# Side-chain swaps in a nanobody against an MmcQ/YjbR family protein

The starting design is a 115-residue nanobody that sits against a largely helical face of an MmcQ/YjbR family DNA-binding protein from a Flavobacteriales bacterium. All structures and binding changes described here are computed predictions, with nothing measured in the lab.

Target sequence: MSDCNYKMLSSNEIGNVLYCKEYQEMIIGVGTFILKFKDEQPKIFLKALLGTKDEYDLKKNHLVEKVFLKTPVKNMMLALSWEELNLSIDLLQVAFLNLEVSEILAVKI

Starting design: QLQLVESGGGLVQAGGSMRLSCAASRNIGYMMVGWHRQAPGKQRELVAKIATRTTVYADSVKGRFTISRDNTKNTVYLQMNSLKVEDTAVYYCAAFDWKNDRYYWGQGTQVTVSS

Modelled complex:
């Protein structure tokens, strides 16, 4: 179906991020699920993760087992531990770092 | 508003070392931060960038330069070793604020490497 050769932009303990330059599509594998994003959706997701972290930091509520984050899919939320939230933020930030470098300096991935 | 102030530049002989610092006026721990440089008559180019745990370097500086950060001091560092005349440039600190979609730049610090 897809002719796209996905390149790995980042990987850590929670998952990885694959990128298709041809379709400008980012596939984020986190645990047992996959989020497929296009256009500005990955950046919007990162902002949501950062906003969620700020909200729970302000409340000093790090004792909750899970934080809940809305997804672009109606009726679906992510339930993340504090560690999973931080790993997801790292995963995405590193993915965008590597994407920016490859767009500027030619592809090295 | 975010202000970035570079320091540590100057004159150094080839083969020498120099450490640049970039002090930020507020928390930059969640930001993508890095160093760029612009040599006379050339375009500004990426030198090094750091996300939370991951660093990226331009090929021309790999193995010689090291970027690091101290989030408790809101400061970014660039350790430059084995300097070459080709490293002569104005070095700029940069930060990208993911929450505001905005790049912030320092005013730069001159590094001059003499042979």
């Amino acid at each position: 179906m897809s002719d796209c050769n996905y390149k790995m932009l980042s990987s850590n303990e929670i998952g990885n991020v694959l990128y298709c330059k041809e379709y400008q599509e980012m596939i984020i594998g986190v645990g047992t699920f996959i989020l497929k994003f296009k256009d500005e959706q990955p950046k919007i997701f990162l902002k949501a993760l950062l906003g969620t972290k700020d909200e729970y930091d302000l409340k000093k509520n790090h004792l909750v087992e899970k934080v809940f984050l809305k997804t672009p899919v109606k009726n679906m939320m992510l339930a993340l531990s504090w560690e999973e939230l931080n790993l997801s933020i790292d995963l995405l930030q590193v993915a965008f770092l590597n994407l920016e470098v490859s767009e500027i300096l030619a592809v090295k991935i | 508003q975010l202000q970035l102030v570079e320091s540590g530049g100057g004159l150094v002989q080839a083969g020498g070392s120099m450490r640049l610092s970039c002090a930020a006026s507020r928390n930059i721990g969640y930001m993508m931060v890095g160093w760029h440089r612009q040599a006379p008559g050339k375009q500004r180019e990426l030198v090094a960038k750091i996300a939370t745990r991951t660093t990226v370097y331009a090929d021309s500086v790999k193995g010689r330069f090291t970027i690091s950060r101290d989030n408790t001091k809101n400061t970014v560092y660039l350790q430059m070793n084995s300097l070459k005349v080709e490293d002569t440039a104005v070095y700029y600190c940069a930060a990208f604020d993911w929450k505001n979609d905005r790049y912030y730049w320092g005013q730069g610090t001159q590094v001059t490497v003499s042979s």

Residues are numbered sequentially along each chain, without an antibody numbering scheme. Target residues are labelled as such, and all others belong to the binder.

All three binding loops (CDRs) meet the target. In CDR1, Y30 lies against target L50 and M32 against target L97. In CDR2, K49, T54 and V56 cover a hydrophobic strip formed by target V94, L97 and V101, while T52 and R53 make polar contacts with target D90. CDR3 places W98 against target L46, Q93 and F96. Around these contacts, salt bridges join K49 to target E100, K99 to target D54 and D101 to target K47.

Each variant is made from, and compared with, the baseline, meaning the best design up to that point.

## Y30K

Y30 in CDR1 rests on target L50 and forms a backbone hydrogen bond with target Q93. Swapping it for lysine is expected to hurt. The variant has no reliable predicted pose, so its contacts are uncertain, but a flexible, charged chain is probably a poorer cover for leucine than an aromatic ring.

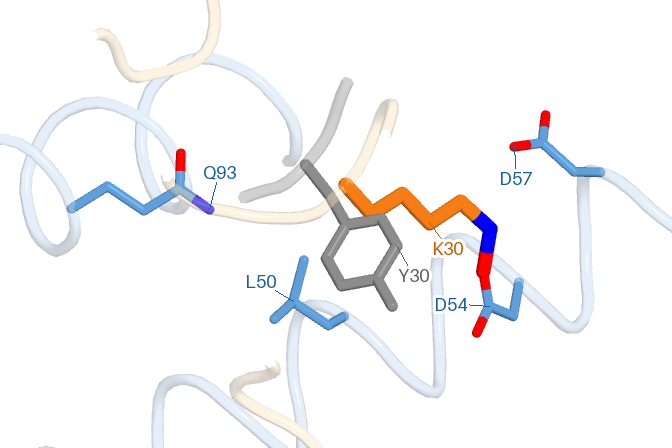
Y30K is shown with target L50, D54, D57 and Q93, with the old side chain in gray, the new one in orange and target residues in blue. These views use one predicted model apiece and draw its polar contacts as dashes; some don't hold up in repeat predictions, and the text doesn't count them.

## M32I

This swap puts a branched isoleucine in place of CDR1 residue M32, which touches target L97. Predicted binding is about the same, and the baseline stands. I32 meets target Q93 and L97. CDR2 gains backbone hydrogen bonds, but the salt bridge from R53 to target D90 goes, along with some packing by V56 and K99. These gains and losses may cancel.

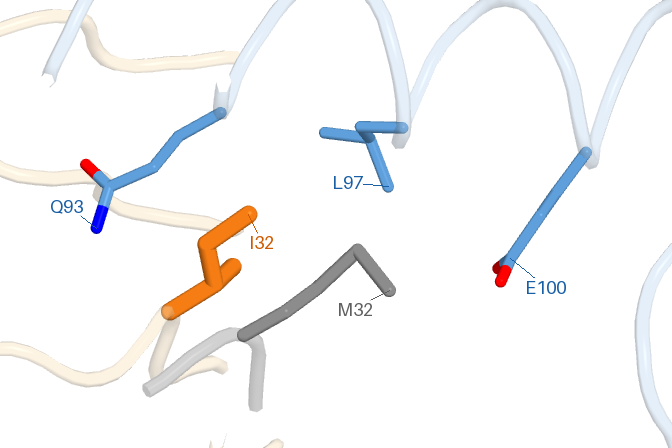
M32I is shown beside target Q93, L97 and E100.

## A51F

A51 in CDR2 only grazes target Q93, V94 and L97. Phenylalanine here is expected to hurt badly, and the complex can no longer be modelled with confidence. The alanine probably lies too close to the target helix to leave room for a ring.

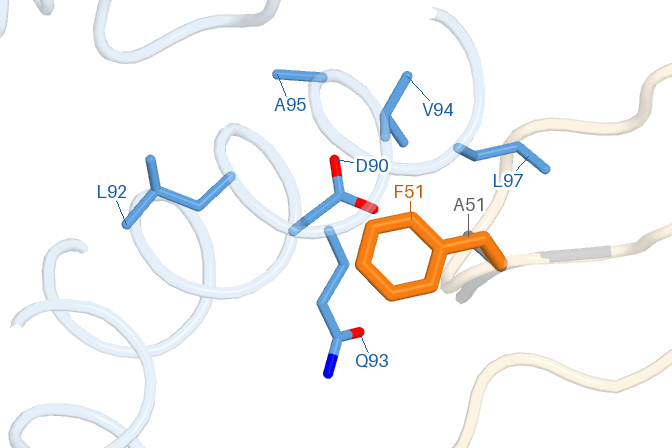
A51F, laid onto the earlier design's pose, is shown with target D90, Q93, V94, L97 and their neighbours.

## T54N

Asparagine replaces T54, a CDR2 residue that leans on target V94. The swap is expected to hurt. No dependable pose emerges, though a plausible cause is that threonine's methyl group suits the valine better than a polar amide does.

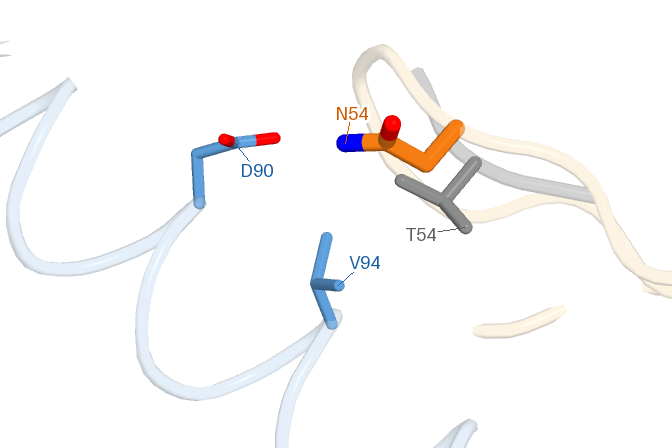
T54N is shown next to target D90 and V94.

## W98F

W98 in CDR3 sits against target L46, Q93 and F96. The smaller phenylalanine is expected to help, and this variant becomes the baseline. F98 keeps contact with target L46 and Q93. Elsewhere, T52 gains backbone hydrogen bonds with target D90 and Q93, and R53 reaches target L87 while losing its salt bridge to target D90. V56 leaves target L97. A smaller ring may let the nanobody settle better, although M32I produces similar CDR2 changes with no predicted benefit.

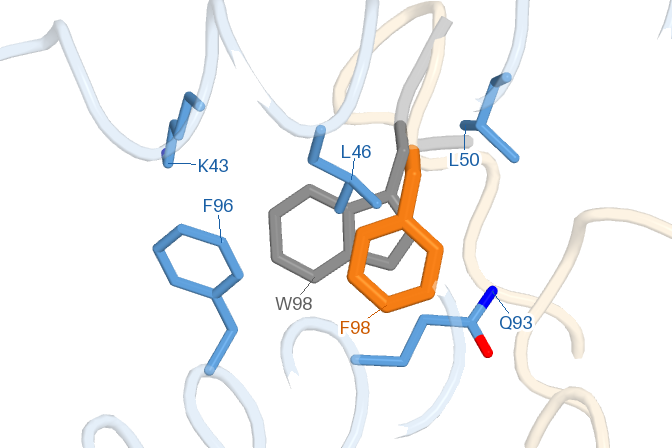
W98F is shown among target K43, L46, L50, Q93 and F96.

## K99W

K99 in CDR3 lies along target L50 and ends in a salt bridge with target D54. Tryptophan in its place is expected to hurt severely. W99 presses against target K47 and L50, and K49 and F98 gain packing, but the salt bridge is gone. The extra nonpolar contact apparently cannot replace the charge pair.

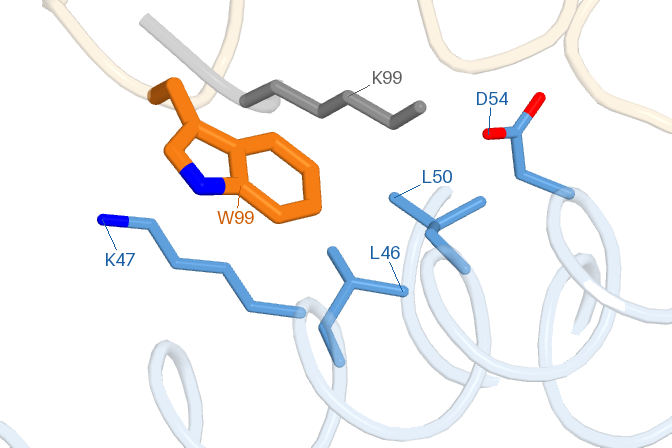
K99W is shown with target L46, K47, L50 and D54.

## K99Y

The same lysine, partner to target L50 and D54, becomes tyrosine. This too is expected to hurt. Y99 contacts target K47 and L50 and makes a backbone hydrogen bond with the former. Like tryptophan, it offers target D54 no positive charge, which is the likely cost.

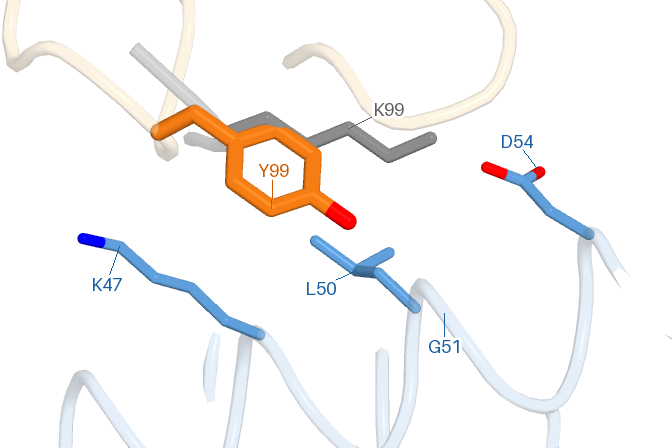
K99Y is shown near target K47, L50, G51 and D54.

## T52Q

In the current baseline, CDR2 residue T52 touches target N86 and D90 and hydrogen-bonds with target D90 and Q93. Lengthening it to glutamine is expected to hurt. Q52 forms hydrogen bonds with target K53 and Q93 and lies against target I89 and D90, but A51 loses its packing with target Q93, as does R53 with target D90. The longer chain may win its own contacts by displacing its neighbours.

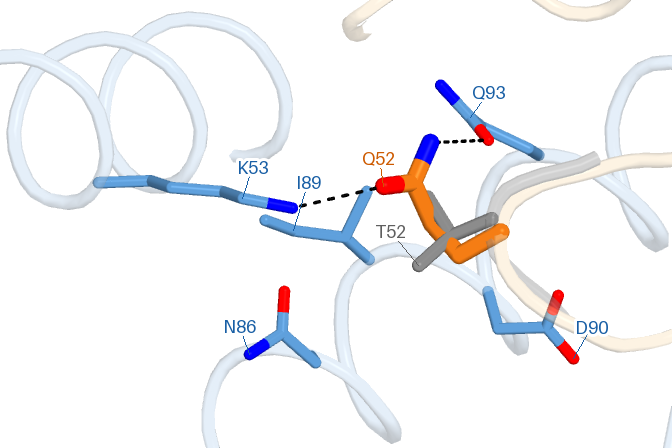
T52Q is shown with target K53, N86, I89, D90 and Q93.

## K99V

Valine replaces K99, which spans target L50 and D54. The swap is expected to hurt greatly, and it leaves the binding pose uncertain. With a small aliphatic residue and both aromatics all faring worse than lysine, the common problem appears to be the loss of a charge that can reach target D54.

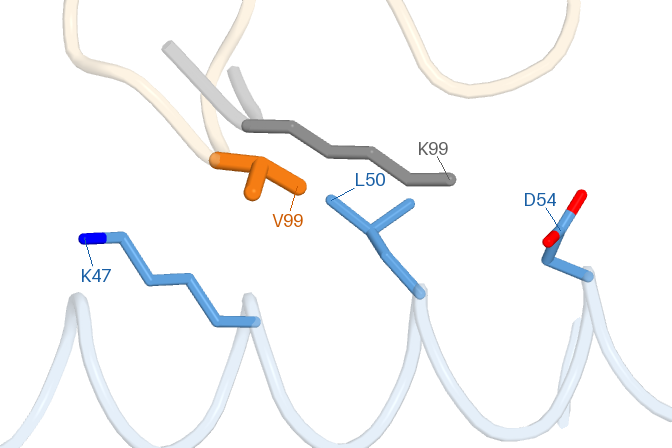
K99V is shown beside target K47, L50 and D54.

## M32I/T52A/R53S

This variant alters CDR1 and CDR2 together. Beforehand, M32 touches target Q93 and L97, and T52 hydrogen-bonds with target D90 and Q93. R53 forms a salt bridge with target E13 and lies against target L87 and D90. The combination is expected to help, and all three swaps enter the baseline.

The pose shifts. I32 meets target F96 and L97, A52 rests on target D90, and S53 has no lasting contact. T54 loses its hydrogen bonds to target D90, while A51 and K49 gain packing against target L97 and K49 regains its salt bridge with target E100. Smaller CDR2 side chains may let the nanobody settle toward that part of the helix, but this variant alone cannot apportion the credit.

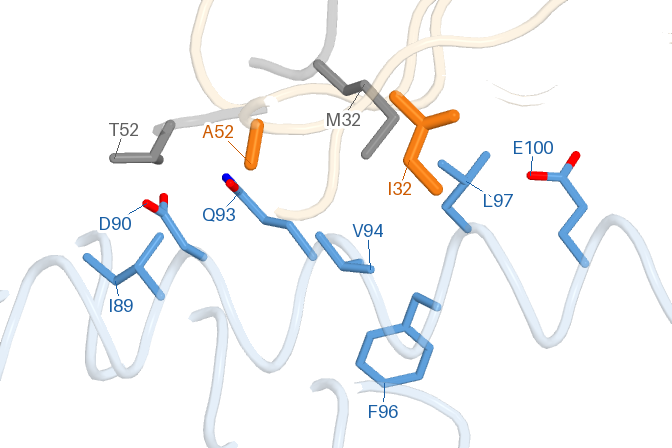
The T52A and M32I swaps are shown with target I89, D90, Q93, V94, F96, L97 and E100.

## Y103K

Y103 in CDR3 both lies against target E100 and hydrogen-bonds to it. A lysine here is expected to hurt substantially. K103 finds no stable partner on the target, and F98 loses contact with target Q93. Although lysine complements glutamate in charge, the rigid ring probably supplies a placement that a flexible chain cannot match.

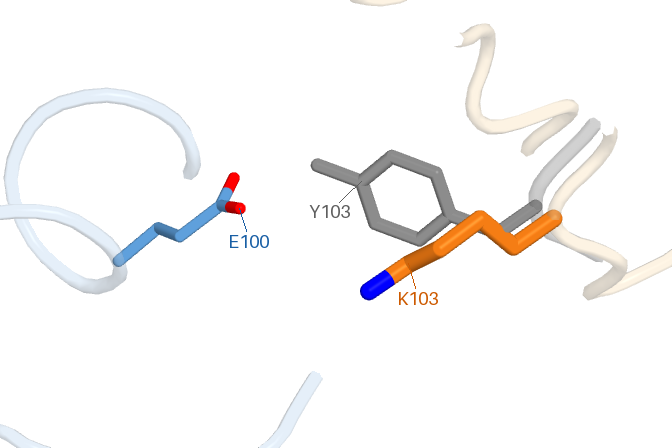
Y103K is shown with target E100.

## I32V

Valine removes one carbon from I32, which sits on target F96 and L97. The swap is expected to hurt sharply, and no trustworthy pose is predicted. Valine may be too short to fill a space that both isoleucine and methionine can reach.

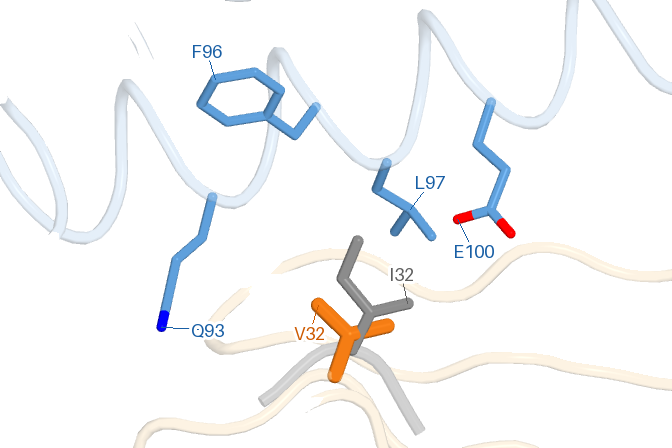
I32V is shown near target Q93, F96, L97 and E100.

## I32M

The same isoleucine, against target F96 and L97, returns to the starting methionine. This is expected to help, and M32 is carried forward. It lies against target L97 and E100, while D101 switches its salt bridge from target K43 to target K47. Methionine's reach and flexibility may suit the shifted pose, whereas the two residues are about equal in the starting design. The result also points to T52A/R53S, as a pair, as the source of the triple swap's benefit.

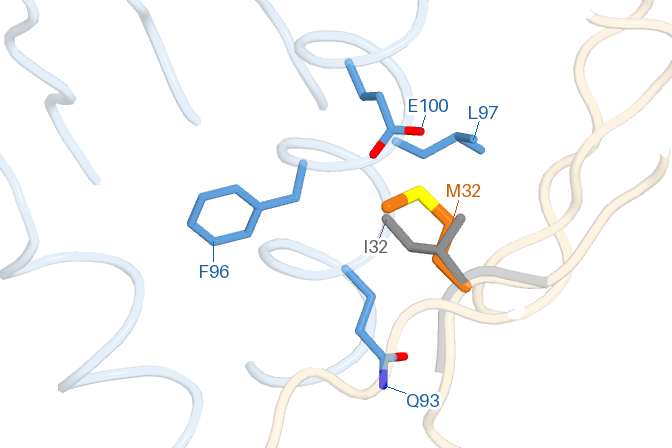
I32M is shown with target Q93, F96, L97 and E100.

## K49F

K49 in CDR2 runs across target L97 to form a salt bridge with target E100. Replacing it with phenylalanine is expected to hurt heavily. The variant cannot be placed reliably on the target. Loss of the charge is a likely cause, and the ring's bulk may add to it.

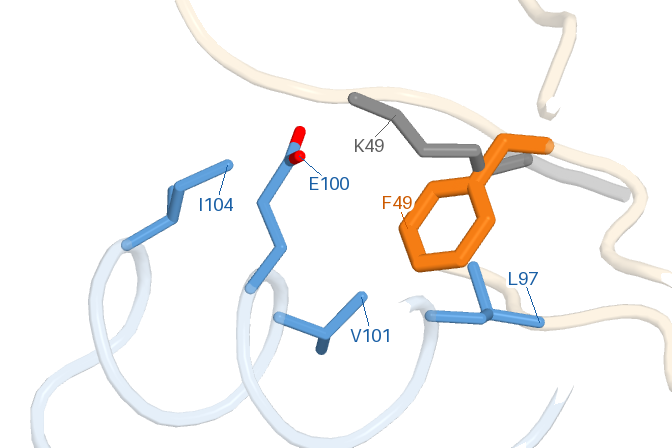
K49F, laid onto the earlier design's pose, is shown with target L97, E100, V101 and I104.

## K49I

Isoleucine now replaces the lysine that contacts target L97 and E100. Again the swap is expected to hurt badly, and the pose is unresolved. Since aliphatic and aromatic replacements both do poorly, hydrophobic contact alone is probably insufficient without the salt bridge.

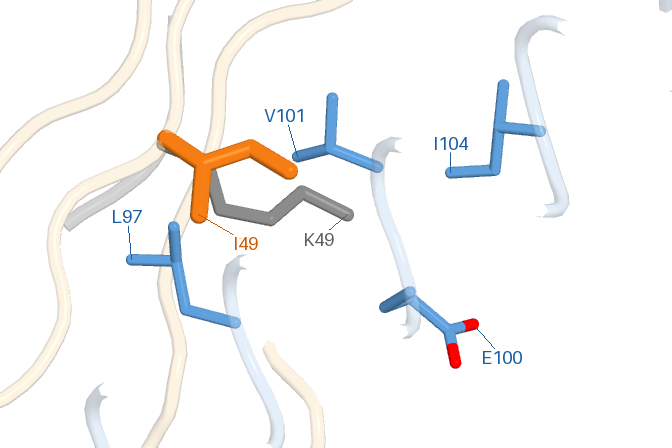
K49I is shown beside target L97, E100, V101 and I104.

## F98W

F98, seated against target L46, Q93 and F96, reverts to tryptophan. The reversal is expected to hurt, so phenylalanine stays. W98 touches the same residues and D101 gains a salt bridge with target K43, so the contacts do not explain the decline. The predicted preference for phenylalanine nevertheless holds with either version of CDR2.

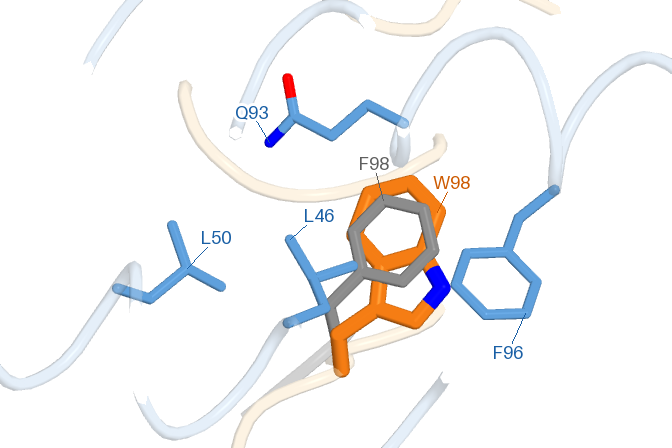
F98W is shown among target L46, L50, Q93 and F96.

## T54L

T54 in CDR2 now rests on target V94 and L97. Leucine is expected to make little difference, and the baseline keeps threonine. L54 covers the same residues, while M32 gains contact with target F96 and A52 with target Q93. Taken with T54N, this suggests that the position needs some nonpolar surface but gains little from more.

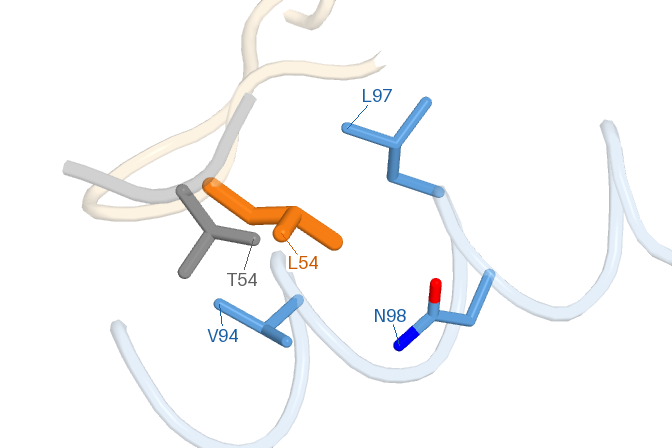
T54L is shown next to target V94, L97 and N98.

## The resulting design: T52A/R53S/W98F

The best design overall is the baseline reached with I32M. It differs from the start by T52A/R53S/W98F, which together are expected to help greatly, and its interface is predicted with confidence.

Final design: QLQLVESGGGLVQAGGSMRLSCAASRNIGYMMVGWHRQAPGKQRELVAKIAASTTVYADSVKGRFTISRDNTKNTVYLQMNSLKVEDTAVYYCAAFDFKNDRYYWGQGTQVTVSS

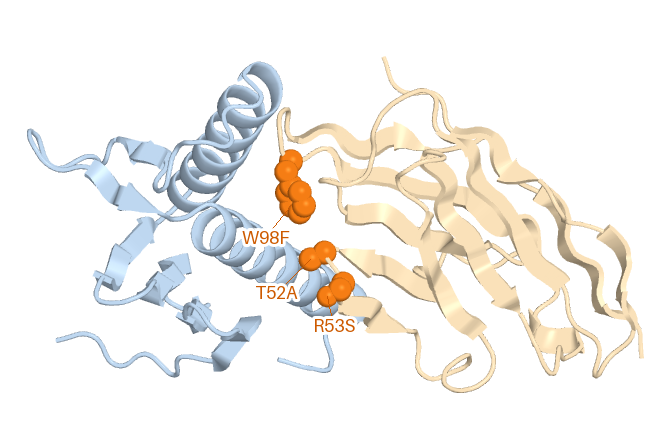
The whole final complex is shown with the target in pale blue, the binder in pale orange and the side chains that differ from the start as orange spheres.

## What this target wants from a binder

The predictions favor a closely fitted hydrophobic centre. M32, K49, A51, T54 and V56 gather around target L97, and V56 and the binder's framework residue L46 cover target V101. Position 32 does best with methionine, and position 54 accepts threonine or leucine. Aromatic rings cover the adjoining patch, with Y30 on target L50 and F98, preferred over tryptophan, on target L46, Q93 and F96.

Around this centre, the favored side chains combine packing with a polar contact. K49 pairs with target E100, K99 pairs with target D54, and Y103 hydrogen-bonds to target E100. D101 pairs with target K47 but also lies near the like charge of target E40, and no variant tests its contribution.

Near target D90 and Q93, the predictions favor a compact CDR2, with A51 followed by A52 and S53 in combination. They disfavor bulk at positions 51 and 52, uncharged replacements for K49 or K99, lysine in place of Y30 or Y103, valine at position 32 and asparagine at position 54. Across these variants, added contacts are a poorer guide to predicted binding than side chains of suitable size and well-placed charges.